# Designing an antibody against a HicA family toxin

The surface this antibody covers on its target, a HicA family toxin from a type II toxin-antitoxin system in Nitrobacteraceae, combines an exposed strand, a helical face rich in arginine and the loops beside them. The binder is an Fv, made of heavy and light variable domains. All structures and binding effects here are predictions rather than measurements, and they may be mistaken.

Target sequence: MGAISKAMRRNESYQKLSAYLSEQGYPFEPVHGSKHPYLLVDLKQGSKVKFFFPASASDHRSADNCVAQIKRLIRERLGGQFHHDAP

Starting design: VH: EVQLVESGGGLVQPGGSLRLSCVASGLTISKYIFSWVRQAPGKGLEWVSAIFIRYDFIYYSDSVKGRFTISRDSSMNTLYLQMDSLRVEDTAVYFCARGIKQEENVIDPFGFYLDYWGQGTLVTVSS VL: QSVVTQPPSVSAAPGQKVTISCSGGSFDTDFDFVSWYQQLPGTAPKLLIYDASKRPSGIPDRFSGSKSGTSATLDITGLQTGDEADYYCGTIDADGAHQVFGGGTKLTVL

Backbone model:
Amino acid sequence: MGAISKAMRRNESYQKLSAYLSEQGYPFEPVHGSKHPYLLVDLKQGSKVKFFFPASASDHRSADNCVAQIKRLIRERLGGQFHHDAP
Amino acid sequence: EVQLVESGGGLVQPGGSLRLSCVASGLTISKYIFSWVRQAPGKGLEWVSAIFIRYDFIYYSDSVKGRFTISRDSSMNTLYLQMDSLRVEDTAVYFCARGIKQEENVIDPFGFYLDYWGQGTLVTVSS
Amino acid sequence: QSVVTQPPSVSAAPGQKVTISCSGGSFDTDFDFVSWYQQLPGTAPKLLIYDASKRPSGIPDRFSGSKSGTSATLDITGLQTGDEADYYCGTIDADGAHQVFGGGTKLTVL
Repeated sequence: MGAISKAMRRNESYQKLSAYLSEQGYPFEPVHGSKHPYLLVDLKQGSKVKFFFPASASDHRSADNCVAQIKRLIRERLGGQFHHDAP
Repeated sequence: EVQLVESGGGLVQPGGSLRLSCVASGLTISKYIFSWVRQAPGKGLEWVSAIFIRYDFIYYSDSVKGRFTISRDSSMNTLYLQMDSLRVEDTAVYFCARGIKQEENVIDPFGFYLDYWGQGTLVTVSS
Repeated sequence: QSVVTQPPSVSAAPGQKVTISCSGGSFDTDFDFVSWYQQLPGTAPKLLIYDASKRPSGIPDRFSGSKSGTSATLDITGLQTGDEADYYCGTIDADGAHQVFGGGTKLTVL
């Protein structure tokens, strides 16, 4: 468990990711790195996932993308659904 | 040996459409991020689109968003770029390029680099 | 959108050293994701450097990269006539997986 900085609390990607994961009941931990920050997410399937998200000032596209991406990740890992390419 | 071979380029009028293909050999495409990069005649490289194959995370440059669609067919080991509403400024050689290999439990699109490139296919948009 | 600047050309004699810079004027973040590409005339680009300073297998150590703040450099030592090419840096927009290339640098070996 890492301490949450003021910058992290204001990060829109973190806000939306943490809200979604909390709502769905998946434990997570924010981690500050030398590159981009990530969430260490426990999908309750034996292993944890490092899910990186943007740290920088422009968040205009990233927060909704992050939520859509983590939803798809969870769907793939827990659903086992095989995806076919569309024409 | 890794090879990427693009095809589908040609001459098209403004407003028209083309579909580019990139056939991969010597690798399983589902383990990689792939990009389309274009180069207008006499100009530099411009990133167009990328796909994080395993999860279908798709990214577009602002210049093509809404007009181009990246997709894949893993059974054919093939990547596609559907180009609609083509403009003269889309004239370029289009390269397919392989990016970072995906680790199972690490979702990190920020380590993005392109280590294998195809030969390119020329798209000319002209009246 | 993001602008990544390179000098348009550099030149030096065989055996000498050149340095090519890459800087992001409006680009906010760490150049840890900088890559460098060589494009010989009439060919596709080839990766020389990734993650600012790492060389893929097969790239000789006379090609080296480094970074500082919002800039990165490619150093080429022991110049050969076969090094005449265009050189591009590439980096990632911090907001998400958008690659941005510099304008390219033409190297002439005199």

Residues are numbered sequentially along each chain, not by an antibody numbering scheme. Those marked heavy or light belong to the binder. Each mutant is made from the best design so far and compared with it.

## CDR-H3 and the light chain

Problem 1. What happens with heavy Asn105Gly + Asp108Asn in CDR-H3, together with light Asp95Asn in CDR-L3?

Solution. Predicted affinity falls sharply. In the starting design, heavy Asn105 pairs its backbone with target Lys50 and hydrogen-bonds to target Arg77. Heavy Asp108 rests against target Phe52, and light Asp95 hydrogen-bonds to target Ser58. The mutant cannot be placed reliably, so its contacts are unknown. Glycine may loosen the loop, and losing negative charges may be costly on a basic surface, but these effects cannot be separated.

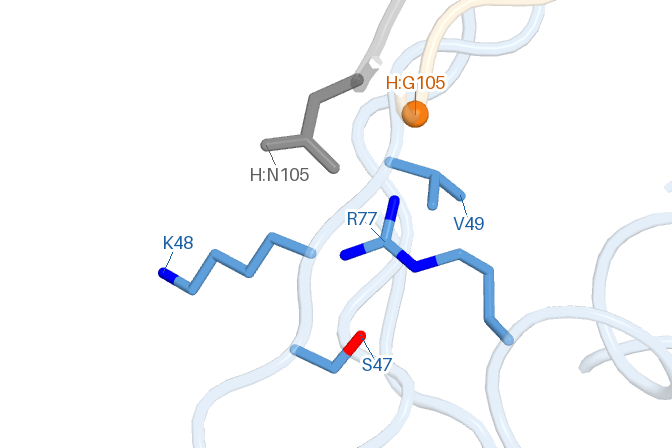
Heavy Asn105Gly near target Lys48, Val49 and Arg77, with the old side chain in gray, the new one in orange and target residues in blue. Here and below, any dashes link polar atoms that lie close in one sampled model; the text counts only contacts that most of the models share.

Problem 2. How does light Phe31Ser + Phe33Tyr + Ala97Phe, spanning CDR-L1 and CDR-L3, affect binding?

Solution. This mutant is expected to be a stronger binder, and it becomes the best design so far. Light Phe97 reaches target Pro54, which alanine did not, while light Tyr33 keeps the phenylalanine's contact with target His36 but loses Lys35. Light position 31 has no lasting contact before or after. The binder also shifts, taking heavy Arg54 away from the like charge of target Arg77. Both the ring against proline and reduced repulsion could help, though no single substitution can be credited.

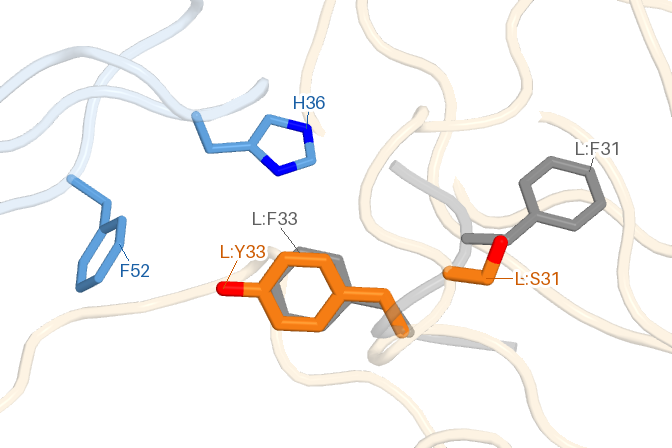
Light Phe33Tyr and Phe31Ser with target His36 and Phe52.

Problem 3. What does heavy Asn105Glu do alone in CDR-H3?

Solution. It is expected to make a much weaker binder. The backbone pairing with target Lys50 survives, and the hydrogen bond to target Arg77 becomes a salt bridge, which looks favorable, so the contacts do not explain the loss. The binder does shift, perhaps because the longer, charged side chain fits poorly beside the strand. A new salt bridge need not improve the interface as a whole.

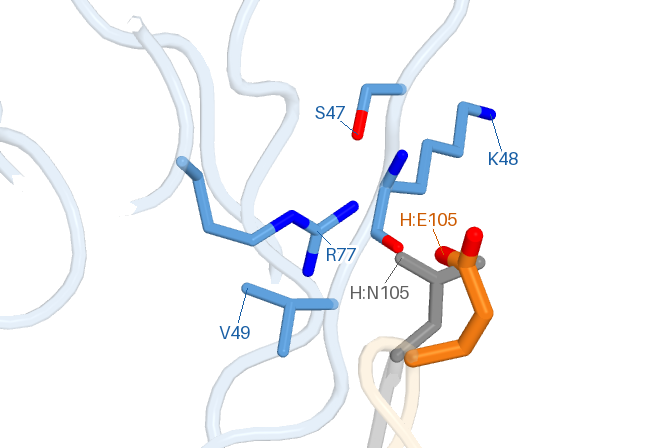
Heavy Asn105Glu beside target Lys48, Val49 and Arg77.

Problem 4. How does heavy Asn105Arg + Phe110Ile in CDR-H3 fare when joined by light Ser26Ala in CDR-L1?

Solution. There is a large fall in predicted affinity, and no dependable placement emerges. Beforehand, heavy Asn105 bonds to target Lys50 and Arg77, heavy Phe110 nestles among target His36, Phe52 and Phe53, and light Ser26 only grazes target Lys35. The new arginine could repel target Arg77, and isoleucine lacks a flat face for the aromatic cluster. Either might account for the result.

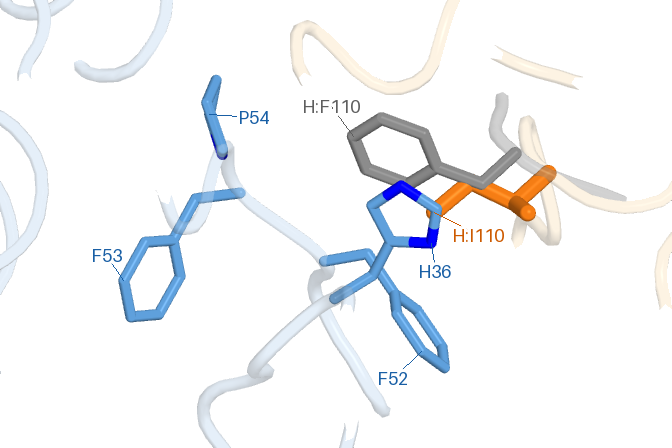
Heavy Phe110Ile with target His36, Phe52, Phe53 and Pro54.

Problem 5. What follows from light Gln99Leu in CDR-L3?

Solution. Predicted affinity rises, and the substitution is carried forward. Neither side chain makes lasting contact with the target. Elsewhere, light Tyr33 gains contact with target Lys35, heavy Tyr55 loses a backbone hydrogen bond to target Arg72, and heavy Arg54 and Lys65 approach the like charges of target Arg77 and Arg61, respectively. These mixed changes offer no clear explanation. Leucine may act indirectly, by settling the binder's own loops.

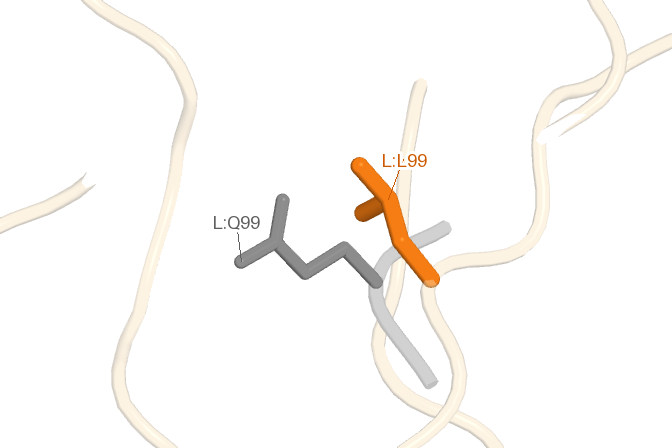
Light Gln99Leu, with no target residue near enough to be drawn.

## CDR-H2 and the target helix

Problem 6. What is the effect of heavy Phe57Leu in CDR-H2?

Solution. The mutant is expected to be a far weaker binder. Heavy Phe57 lies against target Gln69 on the helix, and with leucine there the complex has no trustworthy arrangement. Both side chains are hydrophobic, which suggests that the size or flatness of the ring matters here.

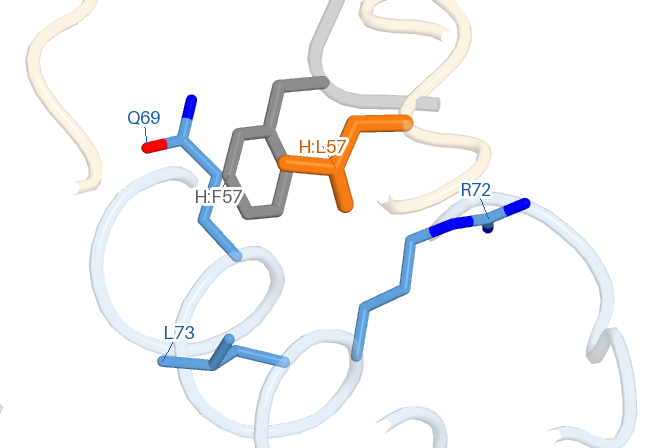
Heavy Phe57Leu beside target Gln69, Arg72 and Leu73.

Problem 7. Where does heavy Tyr55Arg + Phe57Thr + Phe110Met, across CDR-H2 and CDR-H3, take predicted affinity?

Solution. It falls steeply, and the binding mode becomes uncertain. Heavy Tyr55 normally covers target Leu73 and Glu76 and hydrogen-bonds to Arg77. Heavy Phe57 meets target Gln69, and heavy Phe110 sits against target His36 and Phe52 through Pro54. The mutant strips rings from both patches and puts a positive charge near the helix's arginines. Each change is plausibly harmful, but their shares are unknown.

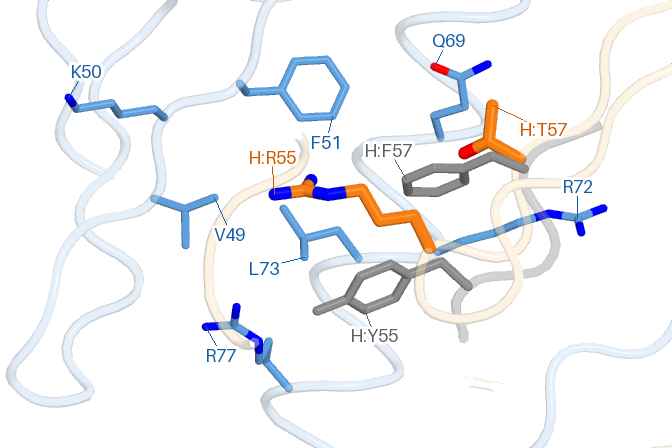
Heavy Tyr55Arg and Phe57Thr with target Gln69, Arg72, Leu73 and Arg77.

Problem 8. What comes of heavy Asp56Lys + Phe57Ile in CDR-H2, combined with light Thr29Tyr in CDR-L1?

Solution. A much weaker binder is expected, with no reliable fit to the target. Before the change, heavy Asp56 has a backbone hydrogen bond to target Arg72, heavy Phe57 touches target Gln69, and light Thr29 brushes target Lys35. Losing the ring could be enough, judging by heavy Phe57Leu. Reversing a charge beside target Arg72 may add to the cost.

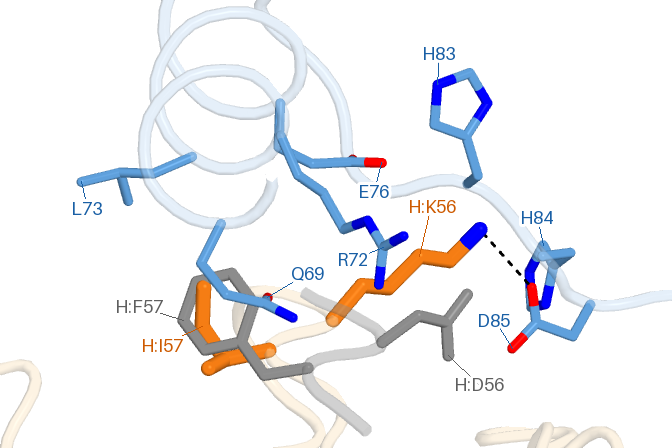
Heavy Asp56Lys and Phe57Ile near target Gln69, Arg72, Leu73 and Glu76.

Problem 9. How does the design respond to heavy Tyr59Arg + Asp108Lys in CDR-H2 and CDR-H3, with light Tyr33Arg in CDR-L1?

Solution. Its predicted affinity falls a long way. Heavy Tyr59 ordinarily leans on target Gln69 and hydrogen-bonds to it, heavy Asp108 touches target Phe52, and light Tyr33 meets target Lys35 and His36. The mutant's position on the target is unresolved. Every substitution adds positive charge facing an already basic surface, so repulsion is a reasonable inference, although lost aromatic packing could also contribute.

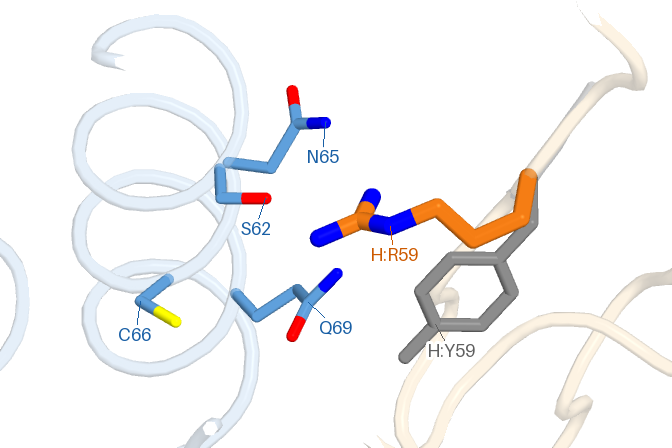
Heavy Tyr59Arg with target Ser62, Asn65, Cys66 and Gln69.

Problem 10. What does heavy Tyr55Thr do by itself in CDR-H2?

Solution. It is expected to give a far weaker binder, one that cannot be positioned with confidence. Threonine retains a hydroxyl group, but it is probably too short to cover target Leu73 and Glu76 or to reach Arg77 as tyrosine does. The breadth and reach of the ring appear to matter.

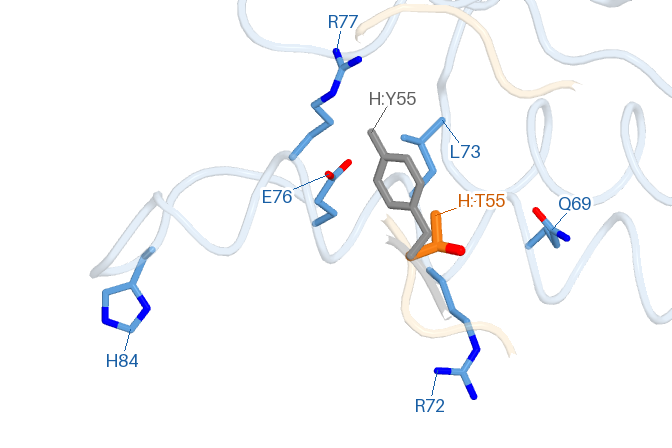
Heavy Tyr55Thr facing target Arg72, Leu73, Glu76 and Arg77.

## The target strand and nearby loops

Problem 11. What results from heavy Ile107Val + Phe112Asp in CDR-H3, together with light Asp32Tyr in CDR-L1?

Solution. Predicted affinity rises, making this the best design so far. Heavy Val107 preserves isoleucine's backbone hydrogen bonds to target Lys50 and Phe52 and its contact with Phe51, while giving up Leu73. Both side chains are beta-branched, a shape that suits strand pairing. Heavy position 112 has no steady contact in either form, and light Tyr32 newly skims target Lys35.

Elsewhere, heavy Tyr55 now lies against target Arg77, light Tyr33 loses target His36, and light Lys67 nears the like charge of target Lys35. The contacts do not single out a cause, so the gain belongs to the combination.

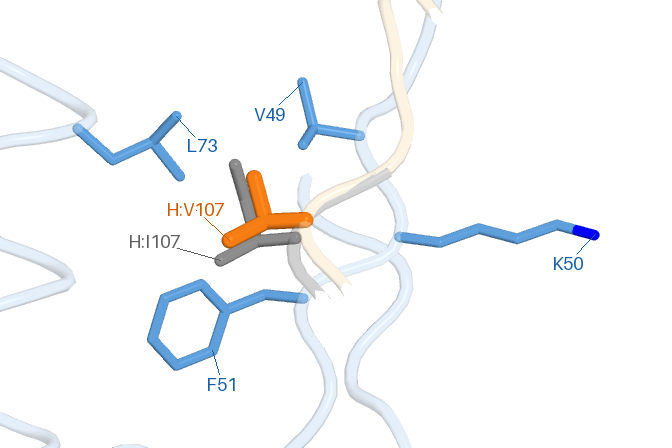
Heavy Ile107Val alongside target Val49, Lys50, Phe51 and Leu73.

Problem 12. How does heavy Asp108Tyr in CDR-H3 compare?

Solution. It is expected to be a weaker binder. Tyrosine keeps aspartate's contact with target Phe52 and also touches and hydrogen-bonds to target His36. The binder shifts: heavy Val107 reaches target Leu73, heavy Pro109 meets target Phe52, and heavy Tyr55 regains its backbone bond to target Arg72 but comes off Arg77. The added contacts do not explain the decline. Aspartate's charge or small size may suit this loop better.

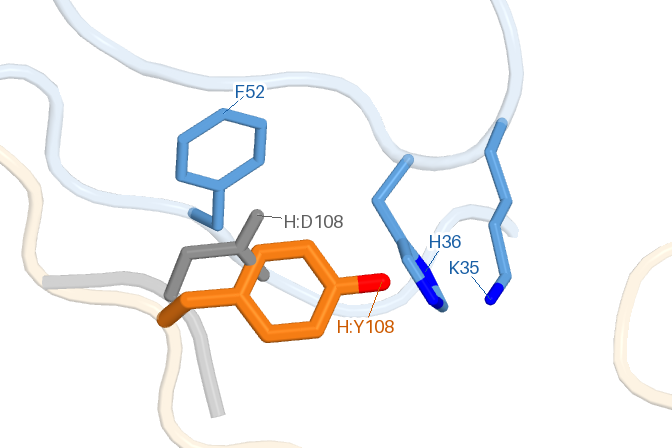
Heavy Asp108Tyr with target Lys35, His36 and Phe52.

Problem 13. What is the outcome of light Thr29Gln in CDR-L1?

Solution. Predicted affinity is essentially unchanged, and threonine stays. Neither residue holds a contact with the target, and light Lys67 moves away from target Lys35 without evident benefit. This peripheral position seems indifferent to the exchange of these polar side chains.

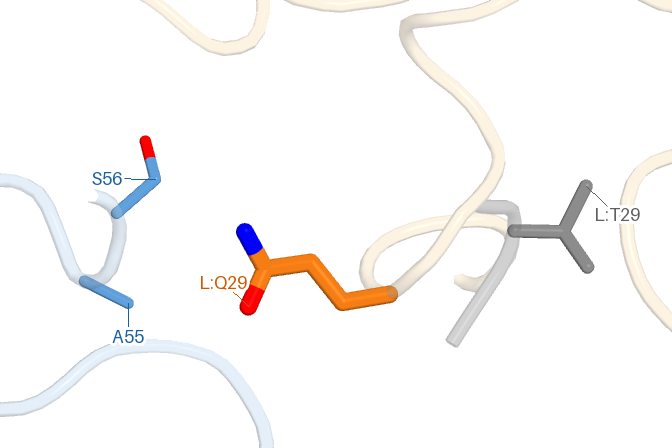
Light Thr29Gln with target Ala55 and Ser56.

## The helical face and the flanking loops

Problem 14. What happens with heavy Tyr55Asp in CDR-H2?

Solution. Predicted affinity falls heavily, and the mutant finds no convincing placement. Tyrosine spreads across target Leu73, Glu76 and Arg77. Aspartate might attract the arginine, but it offers little surface to the leucine and could repel the glutamate. As with threonine, losing the broad ring is the simplest explanation.

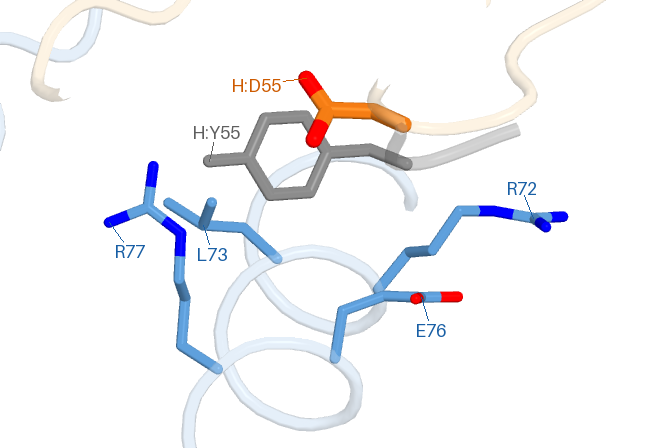
Heavy Tyr55Asp facing target Arg72, Leu73, Glu76 and Arg77.

Problem 15. How does heavy Phe57Gln in CDR-H2 fare?

Solution. A much weaker binder is expected. Phenylalanine lies against target Gln69 and Arg72, whereas glutamine touches Leu73 instead. As the binder shifts, heavy Tyr55 leaves target Glu76 and heavy Glu104 loses its backbone hydrogen bond to target Arg77. New contacts with target Val49, His36 and Asn65 apparently do not compensate. The ring may help seat the whole binder on the helix, which would fit the other replacements here too.

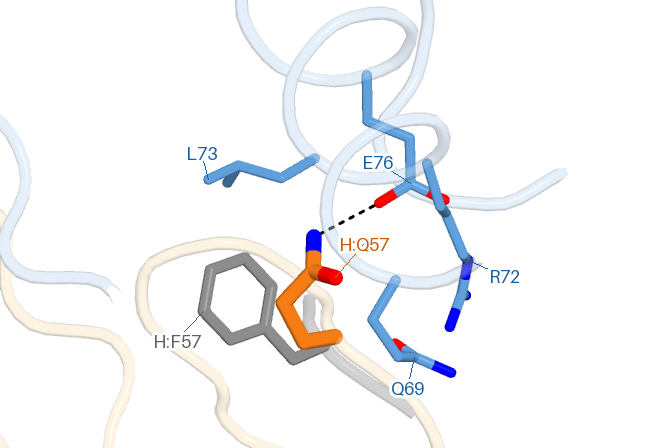
Heavy Phe57Gln with target Gln69, Arg72, Leu73 and Glu76.

Problem 16. What does heavy Phe110Pro in CDR-H3 do together with light Asp51Tyr + Asp95Leu in CDR-L2 and CDR-L3?

Solution. The fall in predicted affinity is large, and no reliable complex emerges. Beforehand, heavy Phe110 fills the patch around target His36 and Phe52 through Pro54. Light Asp51 forms a salt bridge with target Lys35, and light Asp95 hydrogen-bonds to target Ser56, with a backbone bond to Ser62. Proline could distort the loop, and neither light-chain replacement carries the old charge. The blame cannot be assigned to any one of them.

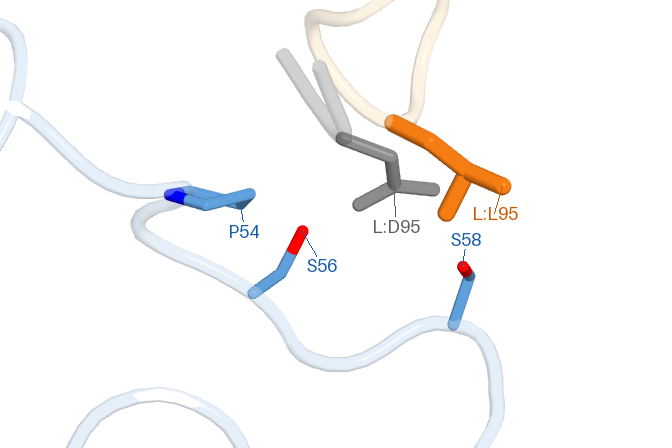
Light Asp95Leu near target Pro54, Ser56 and Ser58.

## What the target asks of a binder

The best design overall is mutant 11, which carries heavy Ile107Val + Phe112Asp and light Phe31Ser + Asp32Tyr + Phe33Tyr + Ala97Phe + Gln99Leu. It is expected to be a far stronger binder than the starting design, and its interface is modelled with confidence.

Final design: VH: EVQLVESGGGLVQPGGSLRLSCVASGLTISKYIFSWVRQAPGKGLEWVSAIFIRYDFIYYSDSVKGRFTISRDSSMNTLYLQMDSLRVEDTAVYFCARGIKQEENVVDPFGDYLDYWGQGTLVTVSS VL: QSVVTQPPSVSAAPGQKVTISCSGGSFDTDSYYVSWYQQLPGTAPKLLIYDASKRPSGIPDRFSGSKSGTSATLDITGLQTGDEADYYCGTIDADGFHLVFGGGTKLTVL

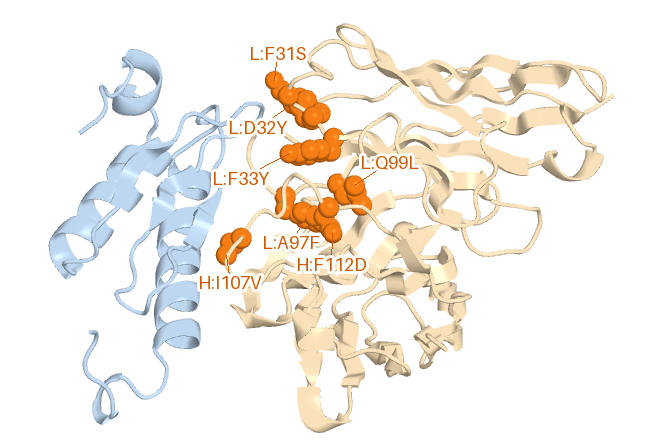
The whole final complex, with the target in pale blue, the binder in pale orange and side chains that differ from the start as orange spheres.

On the helix, the predictions favor aromatic rings: heavy Tyr55 over target Leu73, Glu76 and Arg77, and heavy Phe57 against target Gln69 and Arg72. Along the strand, they favor CDR-H3 pairing its backbone with target Lys50 and Phe52, with a neutral, polar asparagine at heavy 105 and a beta-branched hydrophobic residue at heavy 107. Aspartate is preferred to tyrosine at heavy 108.

The predictions also support keeping heavy Phe110 in the aromatic cluster, heavy Tyr59 bonded to target Gln69, and light Asp51 and Asp95 as polar anchors, though these were changed only in combinations. Room for improvement appears mainly in the light-chain loops, including leucine at light 99, away from the target.

The modelled results argue against replacing the rings at heavy 55 and 57 with nonaromatic side chains, and probably against adding positive charge across this basic surface. They also caution against trusting an extra salt bridge or hydrogen bond when the binder shifts as it forms.